A tyrosine sits beside a run of small glycines and alanines on a helix of sulfopyruvate decarboxylase, the target of this 74-residue minibinder. Every structure and every effect on binding below comes from computation, with no experiment behind it.

Target: MNWAETITQSLKDNDVSLVAYVPDISIHQVTKILQDDPYFHVVSATREEEAIGIAAGAYAVGRNAAVFMQSSGFGNCINALASLCIPCRIPIPMFINMRGEVGEFNIAQVAMGRATRPILDVLGLPYYTLDTVDRLDQQVSGALQLCYASRQPLALCLTPMLHGGKIA

Starting binder: MKREVVFEDDDTITLIFEVDEDGEPYLKIKREDKNSDDPEVIEIPLDDSDALDYLFLGLSIFGVDVEEVRELLN

The binder meets the site with one helix and several strands. Each trial mutates the best design so far, called the reference, and is compared with it.

## Trial 1: I44V

Q: Binder I44, on the fourth strand, rests against target C88. Does I44V make a weaker binder?

A: Yes, the prediction is weaker. Valine still reaches C88, so the contacts offer no clear explanation.

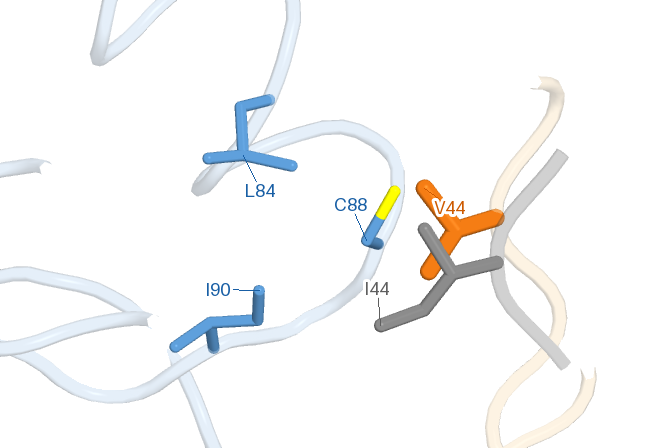
I44V near target L84, C88 and I90, with the old side chain gray, the new one orange and target residues blue. Here and below, any dashes link polar atoms that lie close in one sampled model; the description keeps to bonds found in a majority of the models.

## Trial 2: L55F

Q: L55, on the binder's helix, touches target L84. In which direction does L55F push binding?

A: Sharply downward, in the model. The ring adds target A56, G57 and A60, but binder R31 and D50 lose hydrogen bonds, and D50 nears the like-charged target E49. The extra bulk probably shifts the binder.

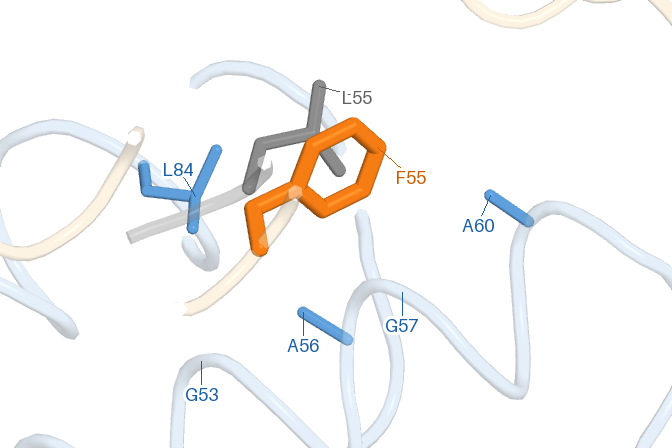
L55F beside target A56, G57, A60 and L84.

## Trial 3: I29V and L55F

Q: The binder's strand residue I29 touches target A60, and its L55 touches target L84. Would you expect I29V with L55F to help engagement?

A: No, the pair should hinder it, though less than L55F alone. V29 keeps A60, while F55 trades L84 for A56, G57 and A60. The smaller valine may leave the ring some room.

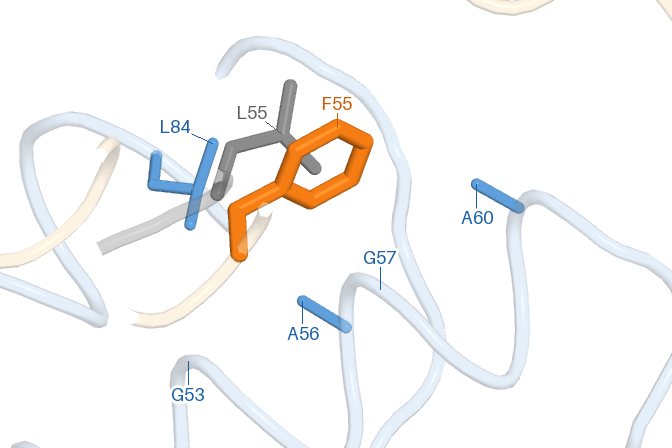
L55F, in the double mutant, near target A56, G57, A60 and L84.

## Trial 4: L59F

Q: The binder's helical L59 only grazes target G57, A60 and V61. Would L59F loosen its grip?

A: Yes, the predicted grip loosens greatly. No reliable binding pose emerges, perhaps because the ring cannot fit between the two helices.

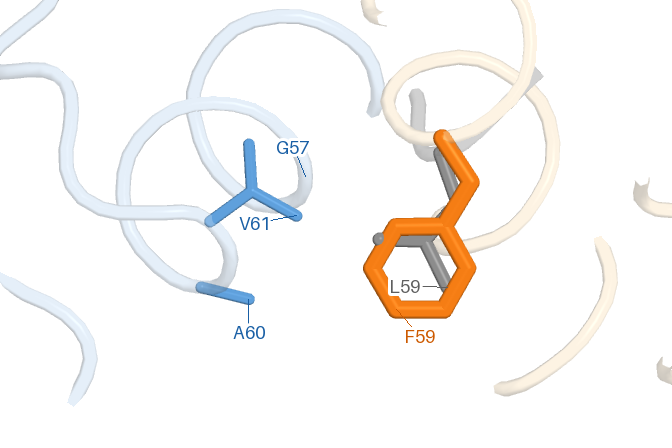
L59F near target G57, A60 and V61.

## Trial 5: V41I

Q: Binder V41, on the fourth strand, has no lasting target contact. Does V41I weaken binding?

A: No, predicted binding is about equivalent, and the reference stays. Isoleucine finds no steady partner either.

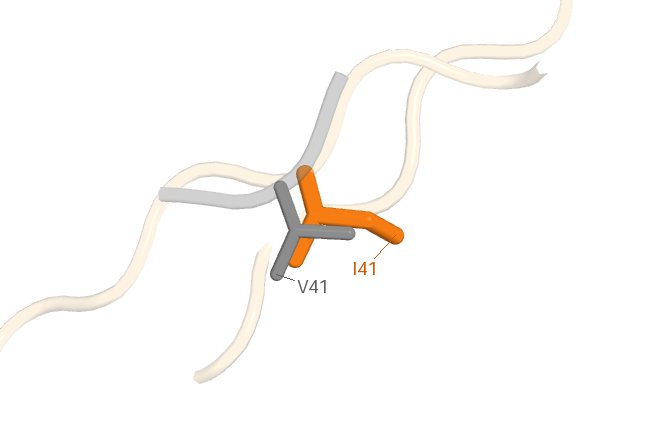
V41I, with no target residue close enough to draw.

## Trial 6: I13V and I61V

Q: The binder's strand residue I13 touches target V61 and G62, and its helical I61 brushes target I54. Which way do I13V and I61V push binding?

A: Upward, by prediction, and this becomes the reference. Binder V13 keeps target V61 but loses G62, and binder V61 still skims I54. Trimming may let the surfaces settle together, though neither mutation can be credited separately.

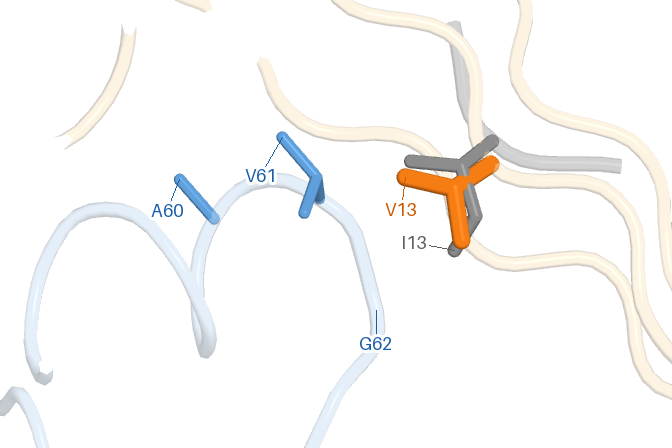
I13V beside target A60, V61 and G62.

## Trial 7: V13L

Q: Binder V13 leans on target V61. Would you expect V13L to help?

A: No, it should hinder engagement badly. Leucine keeps that contact, but binder R31 loses its hydrogen bond to the target Y59 backbone, and binder A51 leaves target S83. Valine and isoleucine branch close to the backbone, which may suit this strand better.

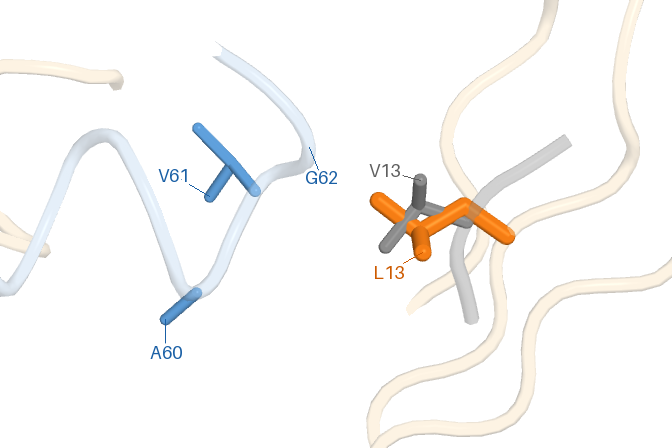
V13L beside target A60, V61 and G62.

## Trial 8: R31E and L59F

Q: Binder R31, on the third strand, lies against target Y59 and hydrogen-bonds to its backbone, while binder L59 grazes target G57, A60 and V61. Would R31E with L59F lose grip?

A: Yes, a great deal in the model, with no dependable pose. L59F does this alone, so the effect of the charge reversal is unknown.

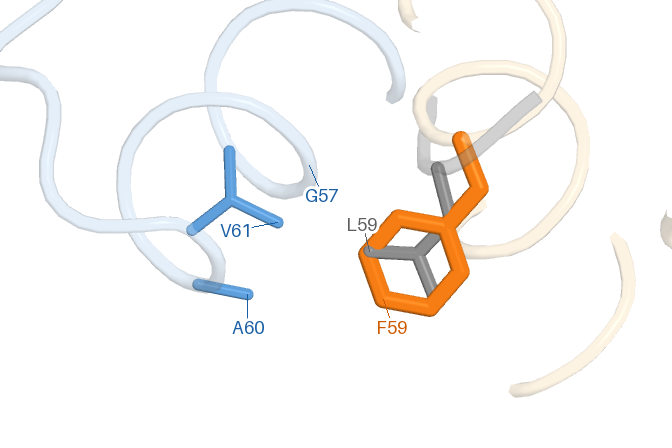
L59F, in the double mutant, near target G57, A60 and V61.

## Trial 9: F62L

Q: F62, on the binder's helix, nestles among target L18, G57, A58 and V61. Does F62L make a weaker binder?

A: Yes, far weaker by prediction. Leucine keeps only G57 and A58, and new hydrogen bonds from binder R31 and E40 to target Y59 do not compensate. It probably underfills this hydrophobic hollow.

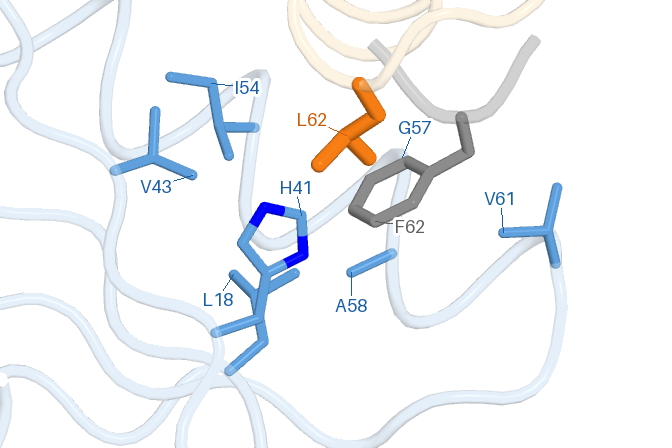
F62L among target L18, G57, A58 and V61.

## Trial 10: A51M

Q: The binder's helical A51 sits against target S83 and L84. In which direction does A51M move binding?

A: Downward, as computed. Methionine holds only L84, although binder E40 gains a salt bridge to target R151. The spot seems too snug for a long side chain.

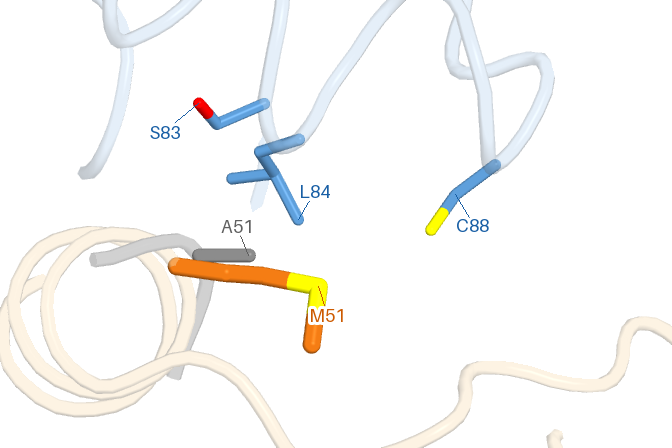
A51M near target S83, L84 and C88.

## Trial 11: F7L and L57F

Q: Binder F7, on the first strand, touches target V61, and the binder's helical L57 touches target E50. Should F7L with L57F help engagement?

A: No, they are expected to hinder it. F57 keeps E50 and adds target I54, but L7 has no stable contact. That loss may outweigh the gain, though neither mutation is tried alone.

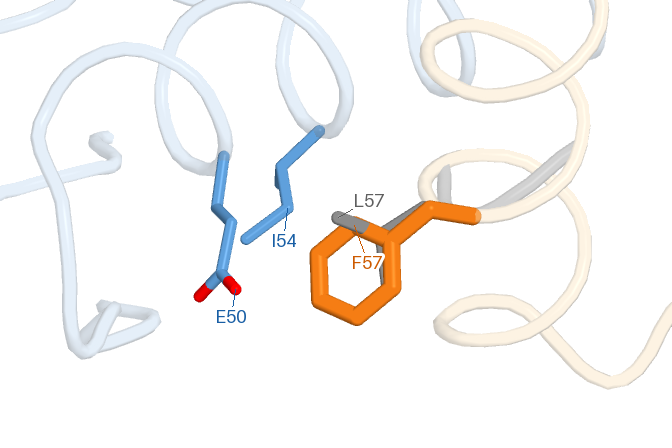
L57F beside target E50 and I54.

## Trial 12: F62H

Q: Binder F62 contacts target L18, G57, A58 and V61. Would the F62H variant lose grip?

A: Yes, its modelled grip loosens sharply. Histidine keeps those neighbours and even hydrogen-bonds to the backbone of target I54 and A58. Burying a polar ring in a greasy hollow likely costs more than those bonds repay.

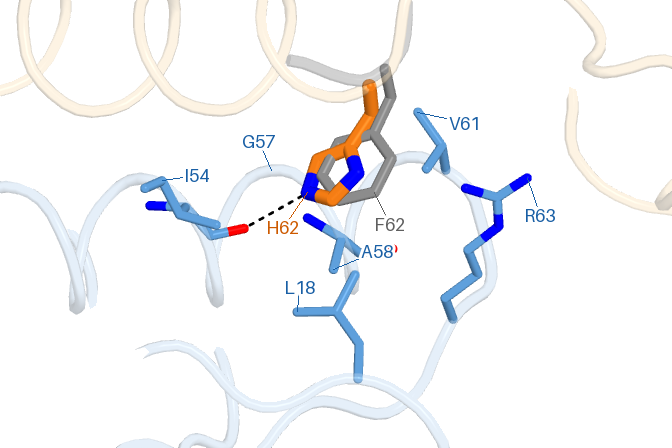
F62H among target L18, I54, G57, A58 and V61.

## Trial 13: A51Q and G58T

Q: On the binder's helix, A51 touches target S83 and L84, and G58 lightly meets target G53, I54 and G57. Do A51Q and G58T weaken binding?

A: Yes, the prediction is much weaker, with no trustworthy pose. Both add bulk where the chains run close, so either could be responsible.

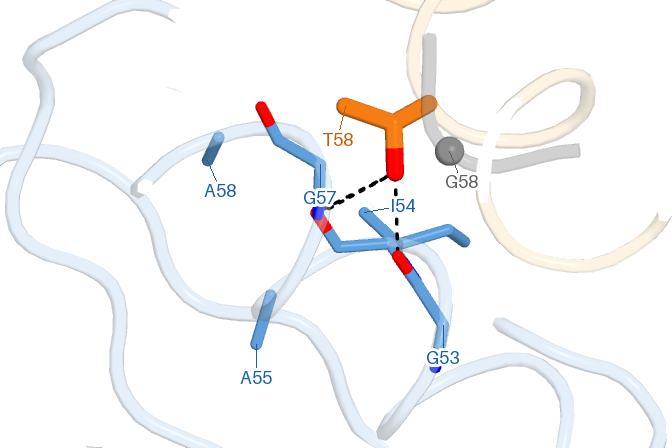
G58T facing target G53, I54 and G57.

## Trial 14: I44V

Q: Binder I44 still rests on target C88, now in a reference carrying I13V and I61V. Which way does I44V push binding?

A: Upward in the model, making this the reference. Valine keeps C88. Binder R31 gains target G62 and a hydrogen bond to the A60 backbone, and binder E40 pairs with target R151. Meanwhile binder F7 and V13 release target V61, and binder I29 releases A60. The reversal from trial 1 suggests that the earlier trims let the strands reseat.

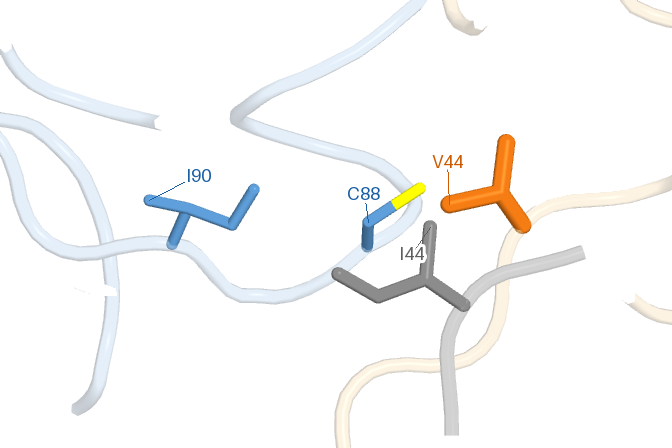
I44V beside target C88 and I90.

## Trial 15: F62M

Q: Binder F62 now touches target I54 as well as L18, G57, A58 and V61. Would you expect F62M to help?

A: No, it should hinder engagement severely. Methionine reaches target R63 but drops I54 and G57, and binder R31 loses its bond to target A60. A flexible chain seems a poor substitute for a flat hydrophobic ring.

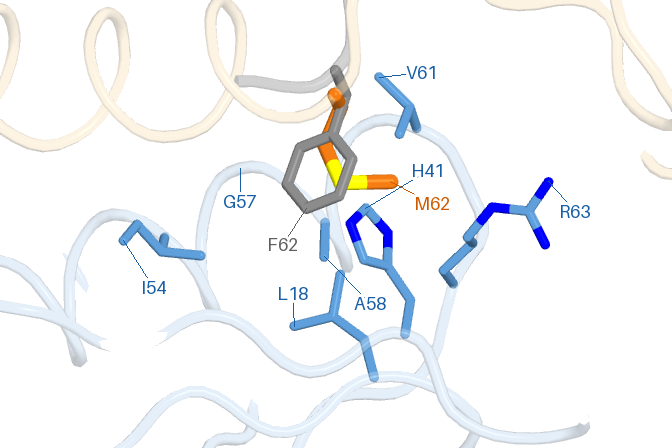
F62M among target L18, I54, G57, A58, V61 and R63.

## Trial 16: R31Y and L55F

Q: Binder R31 hydrogen-bonds to the backbone of target Y59 and A60 and touches G62, while binder L55 touches target L84. Would R31Y with L55F loosen the grip?

A: Yes, drastically by prediction, and no credible pose remains. Tyrosine probably cannot reproduce arginine's hydrogen bonds, but L55F clouds the comparison.

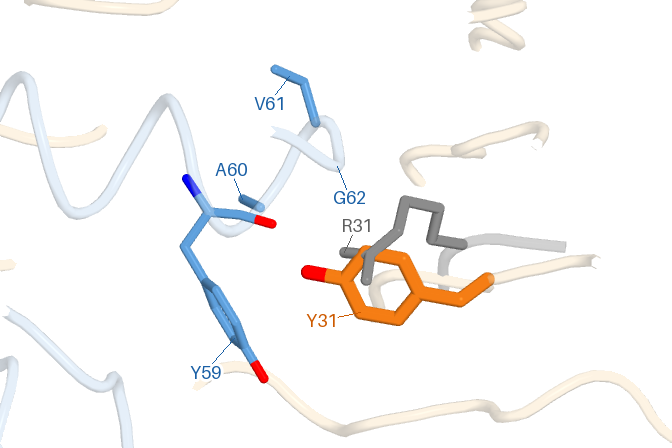
R31Y, laid onto the earlier design's pose, near target Y59, A60, V61 and G62.

## Trial 17: L55F

Q: Binder L55 still meets target L84. Does L55F alone weaken this reference?

A: Yes, the computed binding is far weaker. The ring keeps L84 and adds target A56 and A60, and binder D9 forms a salt bridge with target R63. Crowding is again plausible, though the contacts do not show it. A pose survives here, suggesting R31Y contributes to its loss in trial 16.

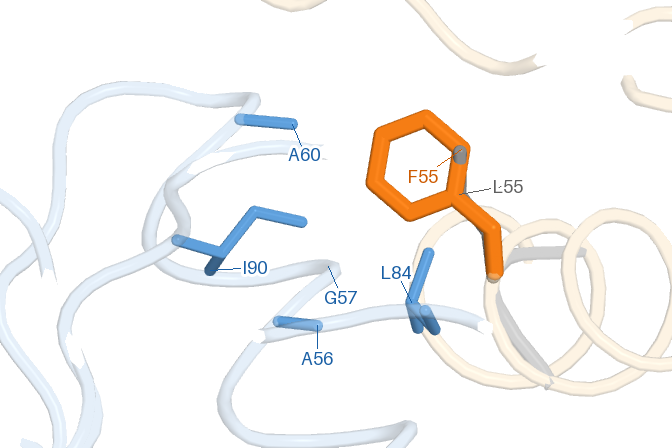
L55F near target A56, A60 and L84.

## Trial 18: I42V

Q: Binder I42, on the fourth strand, lies against target Y59, A60 and I90. In which direction does I42V push binding?

A: Steeply downward, as predicted. Valine swaps A60 for C88, and binder R31 loses its hydrogen bond to target A60. Isoleucine's extra carbon may help hold the strands in position.

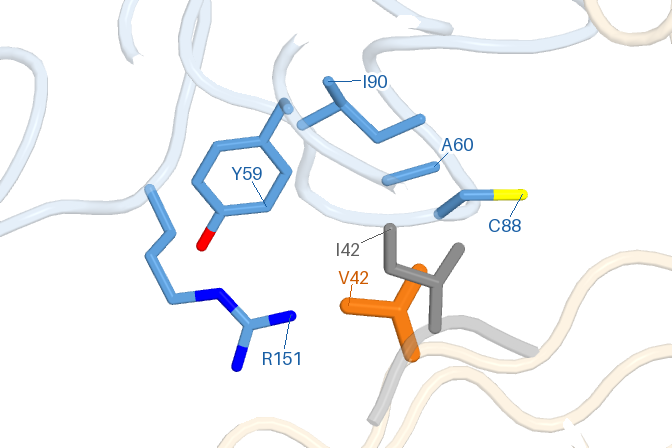
I42V among target Y59, A60, C88 and I90.

## What this target wants

The best design comes from trial 14. It carries I13V, I44V and I61V, and is predicted to bind far better than the start.

Final binder: MKREVVFEDDDTVTLIFEVDEDGEPYLKIKREDKNSDDPEVIEVPLDDSDALDYLFLGLSVFGVDVEEVRELLN

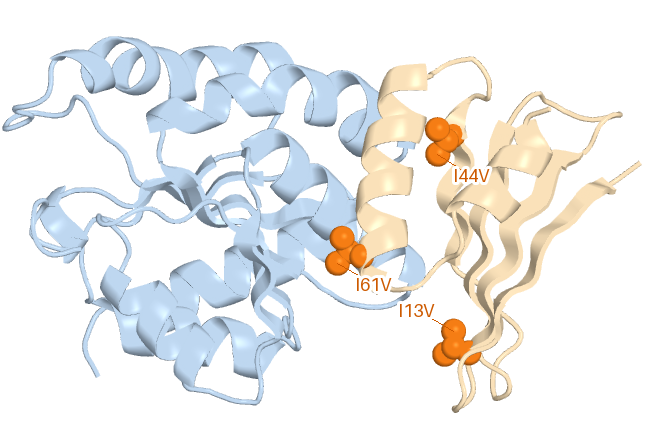
The final complex, with the target pale blue, the binder pale orange and the mutated side chains as orange spheres.

On the binder's helix, the predictions favor phenylalanine at 62, in the hollow formed by target L18, I54, G57, A58 and V61. They also favor a small A51 against target S83 and L84, and leucine at 55 and 59. Binder D50 and Y54 hydrogen-bond to target N79, though neither is varied.

On the strands, the models favor isoleucine at 42 against target Y59, A60 and I90. They retain binder R31 bonded to the target backbone, and binder E40 paired with target R151. Valine at 44 is favored only with valines at 13 and 61 in place.

The predictions argue against rings at binder positions 55 and 59, a long side chain at 51, leucine at 13, and polar or non-aromatic replacements at 62. On this surface of small residues, a close fit appears to matter more than added contacts.